# A helical minibinder on the sheet of a CpcS/CpeS homolog

The surface covered by the binder was mostly β-strand, with aromatic and aliphatic side chains interspersed among polar ones and a few loop residues contributing. It belongs to a chromophore lyase CpcS/CpeS homolog from Compsopogonaceae, of which this sequence may be a single domain.

Target: MMNIKDFFKLSEGSWICQKTFYNLSNYKYTSFKDTICIKKLESINHLLNIEQNIIGESLIYEYQWKNFKKEPIIIIWNKNSLYSYQKNNGNLVKAKQFIISSNRINILLEQNNLKIEESIFFPTANLRLSTTIVKNQLECLFISFSSEIKLN

Starting 76-residue minibinder: EKISYEEFKKQYDILADKLEKNPTPEVIDEAKNLSRKFASILSDRELTDKEEIDLHIFNTQIHKGIAKYKVLEALN

Binder helix 2 lay against target Y22, Y27, Y29, I143 and F145, while helix 3 ran from target R104 and F121 to Q18 and S31. Structures and binding effects alike came from a prediction model, and none was measured. Each candidate carried substitutions in the binder and was compared with the reference, the best design up to that point.

## 1. S40L

It seemed from the prediction that S40L, placed in the starting design, was highly favorable to binding, and it became the reference. The helix 2 serine had only grazed target L24 and I143, whereas leucine packed against L24. That hydrophobic pairing may have helped, but binder A39, L42 and E52 also changed partners, so it need not explain the gain.

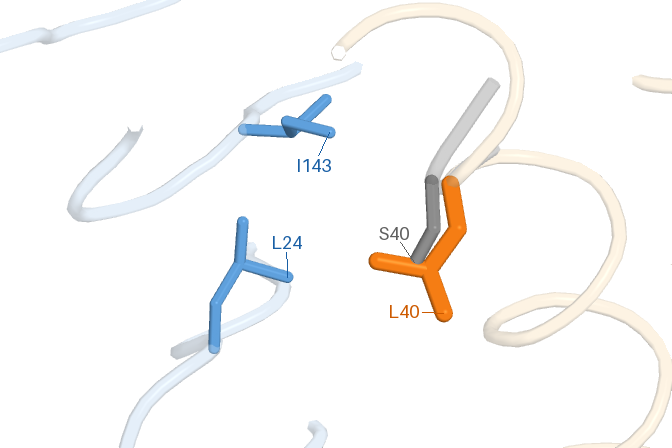
S40L beside target L24 and I143, with the old side chain gray, the new one orange and target residues blue. Only one of the repeated predictions is pictured each time, with dashes for its possible hydrogen bonds; the text goes by what most predictions agree on, which may be fewer bonds.

## 2. I41T

The I41T form was predicted to grip the target far less tightly. Neither side chain at this helix 2 position made steady target contact, so the interface offered no direct explanation. The more polar threonine may have weakened the binder's own packing.

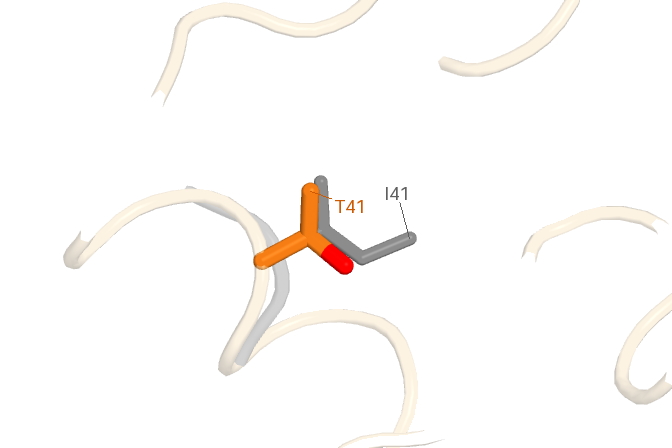
I41T, with no target residue close enough to draw.

## 3. S35A/T60V/L72Q

Carrying S35A/T60V/L72Q, the modelled complex appeared more stable than the reference, and all three were kept. Binder position 35 in helix 2 traded a hydrogen bond to target Y22 for packing, and position 60 in helix 3 did likewise with target Q18. Position 72, further along helix 3, stayed clear of the target. The old hydrogen bonds were apparently dispensable, though no single substitution could take the credit.

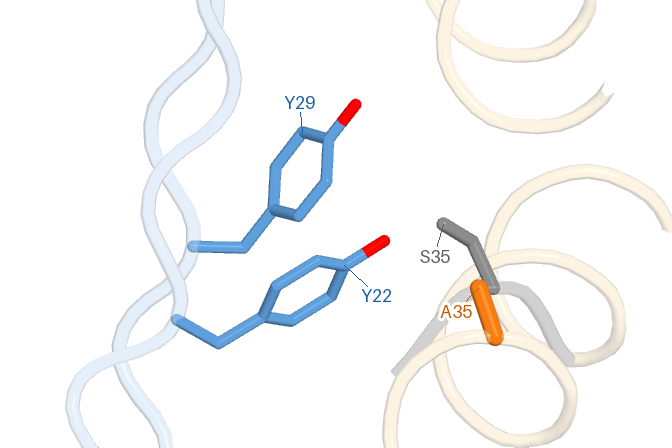
S35A with target Y22 and Y29.

## 4. R36M/H63L

The R36M/H63L variant's predicted binding fell far short of the reference. In helix 2, methionine retained target Y22 and Y27 but exchanged L24 for Y29. In helix 3, leucine kept most of the histidine's packing but lost target K33 and the hydrogen bond to S31. This polar patch may prefer histidine, although the two effects were not separated.

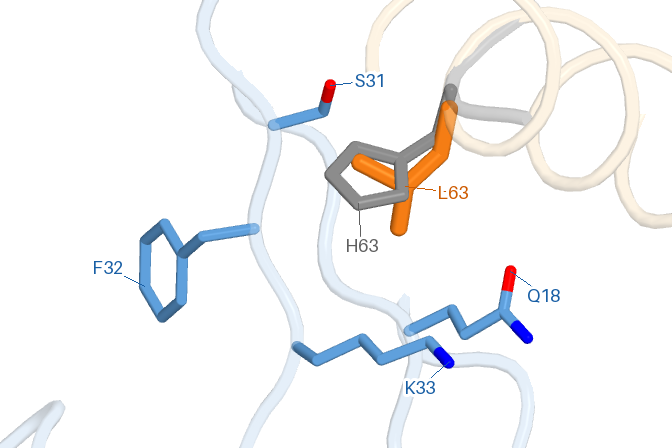
H63L with target Q18, S31, F32 and K33.

## 5. K32H/A35R

K32H/A35R gave a large loss in predicted affinity. Both helix 2 residues gained contacts: histidine reached beyond the lysine's partner, target Y29, to T20, Y22 and S31, while arginine hydrogen-bonded to Y22 and packed on F145. Binder N59, however, lost its hold on target Y22, suggesting that the newcomers displaced an existing arrangement.

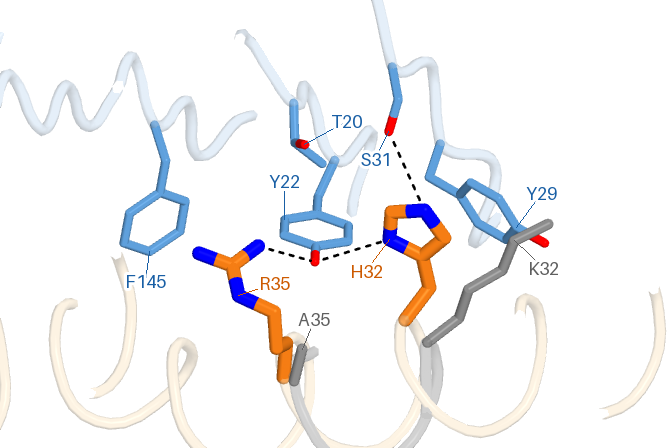
K32H/A35R with target T20, Y22, Y29, S31 and F145.

## 6. K18L/S43K

The model suggested that K18L/S43K enhanced recognition of the target, and this candidate became the reference. Binder position 18, in helix 1, made no steady target contact before or after. In helix 2, S43 had merely brushed target K135 and C140, whereas lysine packed against C140. Its longer reach may have helped, as might the helix-favoring leucine.

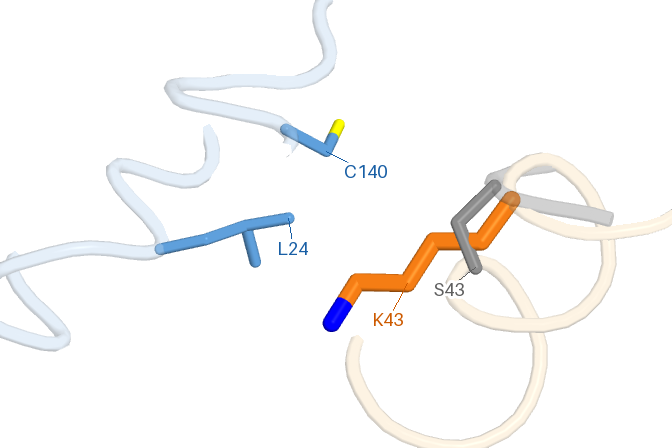
S43K with target L24 and C140.

## 7. D49R/E52P

Placed in the reference, D49R/E52P seemed highly unfavorable to predicted binding, and the binder could not be positioned reliably. Both helix 3 acids had formed salt bridges with target R104 and packed on F121, with E52 also hydrogen-bonding to T131. Arginine would be expected to repel R104, and proline to strain the helix.

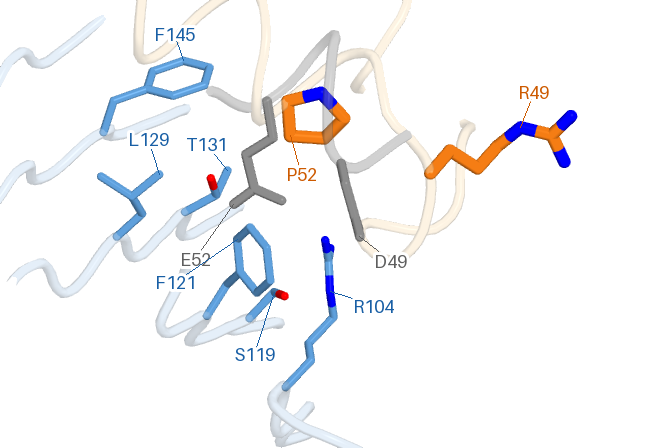
D49R/E52P with target R104, F121, L129 and T131.

## 8. A39Q

The A39Q form was expected to hold the target much less tightly, and its placement was uncertain. The helix 2 alanine had sat against target I143 and F145. Glutamine was probably too large and polar for that close hydrophobic contact.

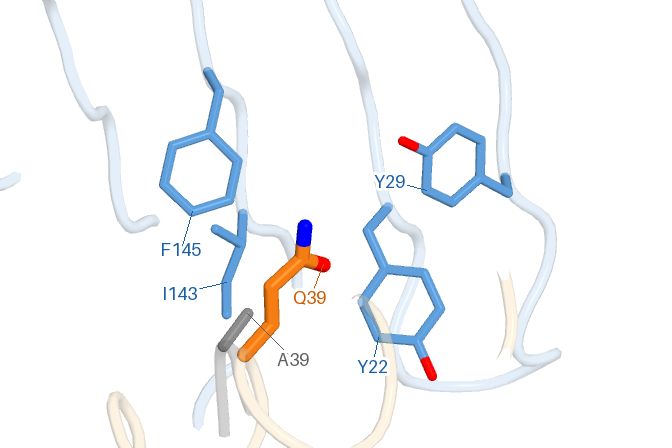
A39Q with target Y22, Y29, I143 and F145.

## 9. A35R

With A35R alone, the computed complex appeared far less stable. Alanine had only skimmed target Y22, while arginine hydrogen-bonded to T20, Y22 and S31 and packed on T20 and F145. Yet binder L40, L42 and N59 lost packing on target L24, F145 and T20, respectively. As in candidate 5, a long side chain here seemed to win contacts at its neighbors' expense.

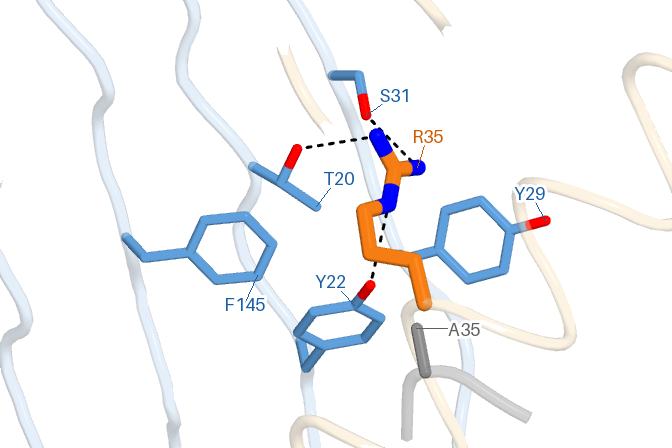
A35R with target T20, Y22, S31 and F145.

## 10. A35S/E52I

In predicted binding, A35S/E52I badly underperformed the reference. Serine restored the helix 2 hydrogen bond to target Y22. Isoleucine in helix 3 packed on target L129 but gave up the glutamate's contacts with R104, F121 and T131. Since earlier references had accommodated S35, losing the acid was the likelier cause.

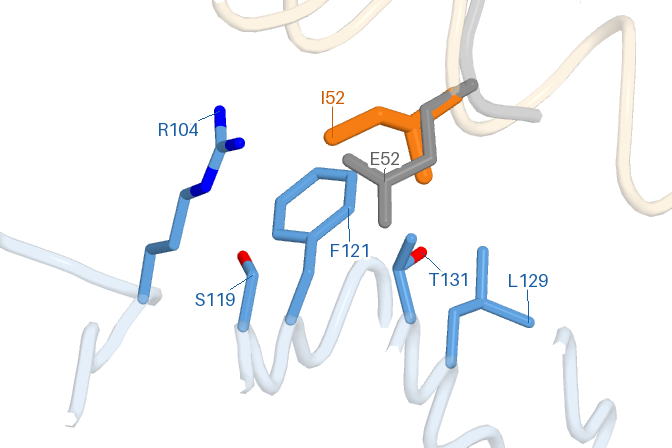
E52I with target R104, F121, L129 and T131.

## 11. A39M/L40Y/E46S

For A39M/L40Y/E46S, predicted affinity dropped sharply. In helix 2, methionine added target Y22 to the alanine's partners, while tyrosine scarcely reached target L24, where leucine had packed. Serine, in the loop, lost a marginal contact with target N106. Binder R36, L42 and K43 each shed a contact too, so added bulk may have unseated the helix.

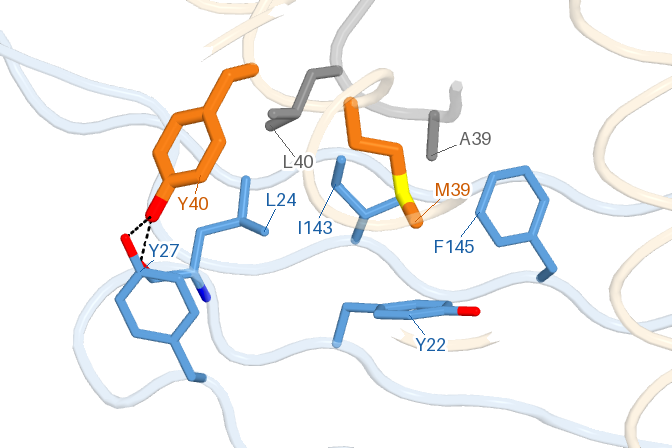
A39M/L40Y with target Y22, L24, I143 and F145.

## 12. R36K/I53K/H56A

Our model suggested that R36K/I53K/H56A greatly hindered recognition. In helix 2, K36 kept target Y22 and Y27 but lost L24. In helix 3, K53 abandoned the isoleucine's packing on target F121 and P123. Binder H56 had packed on target L129, S130, F145 and S146 and hydrogen-bonded to T131 and S147, all of which alanine forfeited. These helix 3 losses probably dominated.

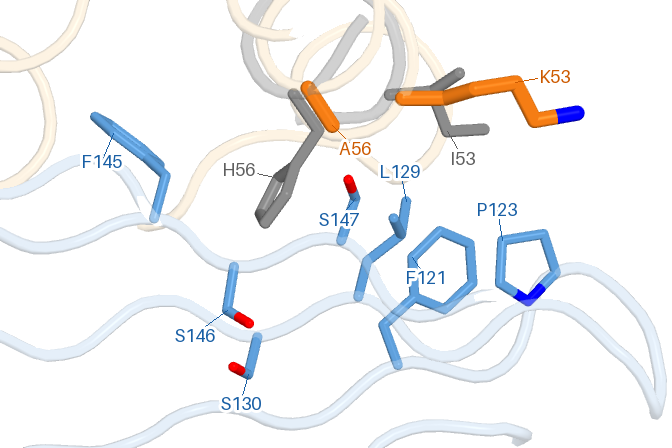
I53K/H56A with target F121, P123, L129, F145 and S147.

## 13. K32L/E52P/H56P

K32L/E52P/H56P seemed very unfavorable to modelled binding and yielded no dependable binding geometry. Binder K32, in helix 2, had rested on target Y29. The prolines removed the glutamate's salt bridge and the histidine's network and, lacking backbone amide hydrogens, probably disrupted helix 3 itself.

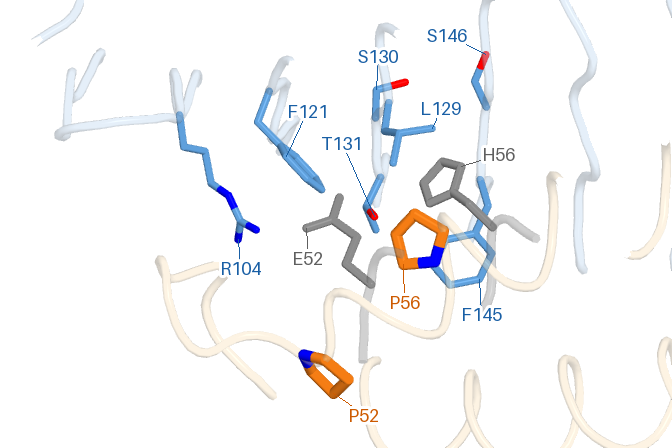
E52P/H56P with target R104, L129, T131 and F145.

## 14. E1D/L42F

The E1D/L42F form was predicted to grip far more weakly, with its position on the target unresolved. The binder's N-terminal glutamate had made no steady contact, but L42 in helix 2 had fitted against target I133, I143 and F145. A rigid aromatic ring may have been too bulky there.

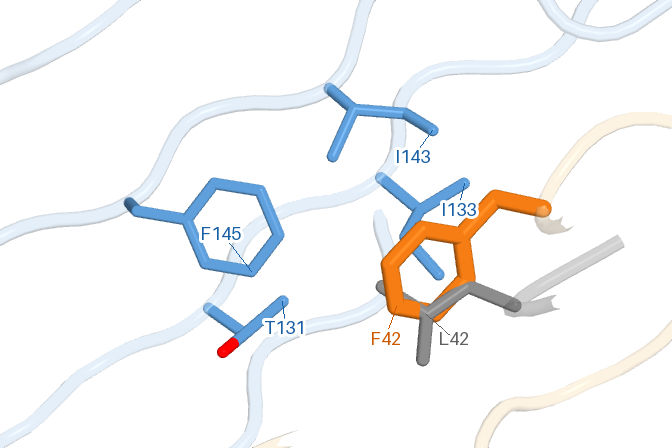
L42F with target T131, I133, I143 and F145.

## 15. E46A/E52K/L55G

Carrying E46A/E52K/L55G, the predicted complex looked much less stable. The loop alanine lost a glancing contact with target N106. In helix 3, lysine hydrogen-bonded to target S119 but put a positive charge beside R104 in place of the salt bridge, and glycine lost the leucine's packing on target F145. Repulsion, lost packing and a looser helix could all have contributed.

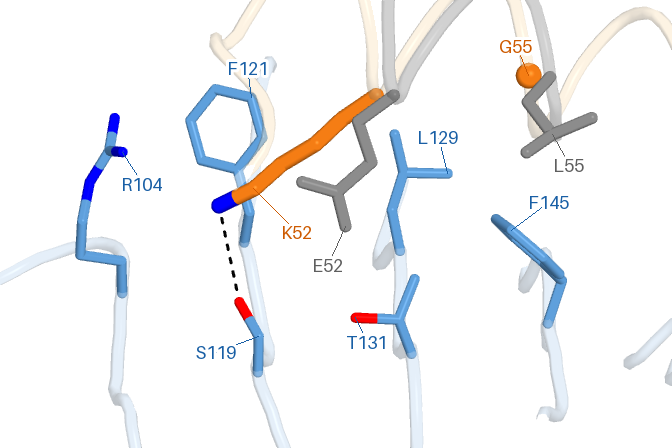
E52K/L55G with target R104, S119, T131 and F145.

## 16. L40G/E46F

The L40G/E46F variant's computed binding roughly matched the reference, which was retained. Glycine in helix 2 gave up target L24, and phenylalanine in the loop touched target N106 as lightly as glutamate had. Unless the two effects cancelled, the L24 contact was not essential here and does not readily explain candidate 1.

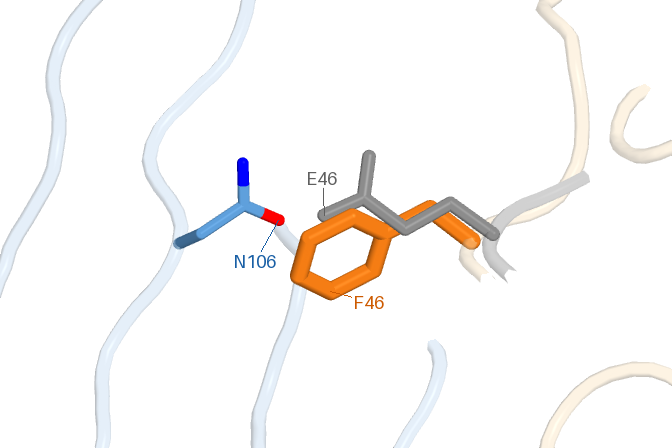
E46F with target N106.

## 17. R36I/N59F

R36I/N59F left predicted affinity about level, and the reference stood. In helix 2, isoleucine kept target Y22 and swapped L24 and Y27 for Y29. In helix 3, phenylalanine kept target T20 and replaced the asparagine's packing and hydrogen bond on Y22 with packing on Y29 and F145. New hydrophobic contacts may have offset those lost.

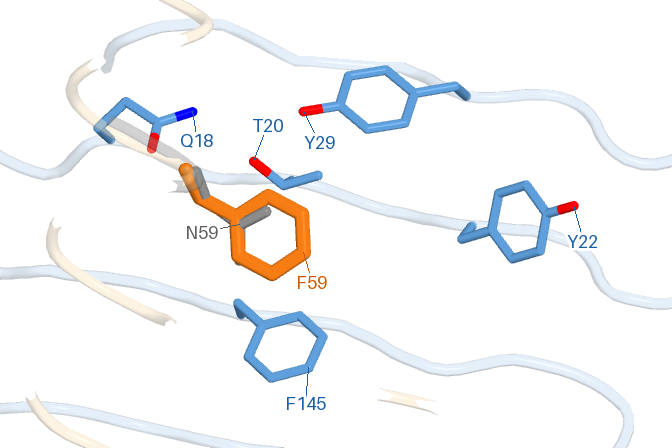
N59F with target T20, Y22, Y29 and F145.

## What this target wants from a binder

The best design was candidate 6, which had accumulated K18L/S35A/S40L/S43K/T60V/L72Q. Its interface was confidently modelled, and its predicted binding far exceeded that of the start.

Final sequence: EKISYEEFKKQYDILADLLEKNPTPEVIDEAKNLARKFALILKDRELTDKEEIDLHIFNVQIHKGIAKYKVQEALN

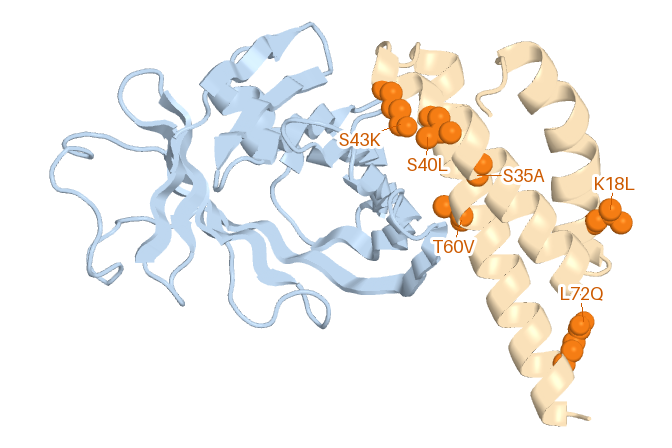
The final complex, with the target pale blue, the binder pale orange and side chains differing from the start as orange spheres.

On helix 2, the predictions favored a close fit: a small residue at binder position 35 beside target Y22, with binder A39 and L42 against target I143 and F145. Binder I41 was worth keeping despite making no steady contact. At the margins, leucine at 40 and lysine at 43 accompanied gains, though positions 36, 40, 46 and 59 tolerated paired substitutions.

On helix 3, they favored acids at binder positions 49 and 52 facing target R104, aliphatic residues at 53 and 55 against target F121 and F145, and valine at 60 against target Q18. Histidines at 56 and 63 supplied both packing and hydrogen bonds. These preferences were less certain individually, since all came from combined substitutions.

The predictions argued against positive charge near target R104, proline or glycine within helix 3, and larger side chains at binder positions 35, 39 and 42, even where the extra bulk made new contacts.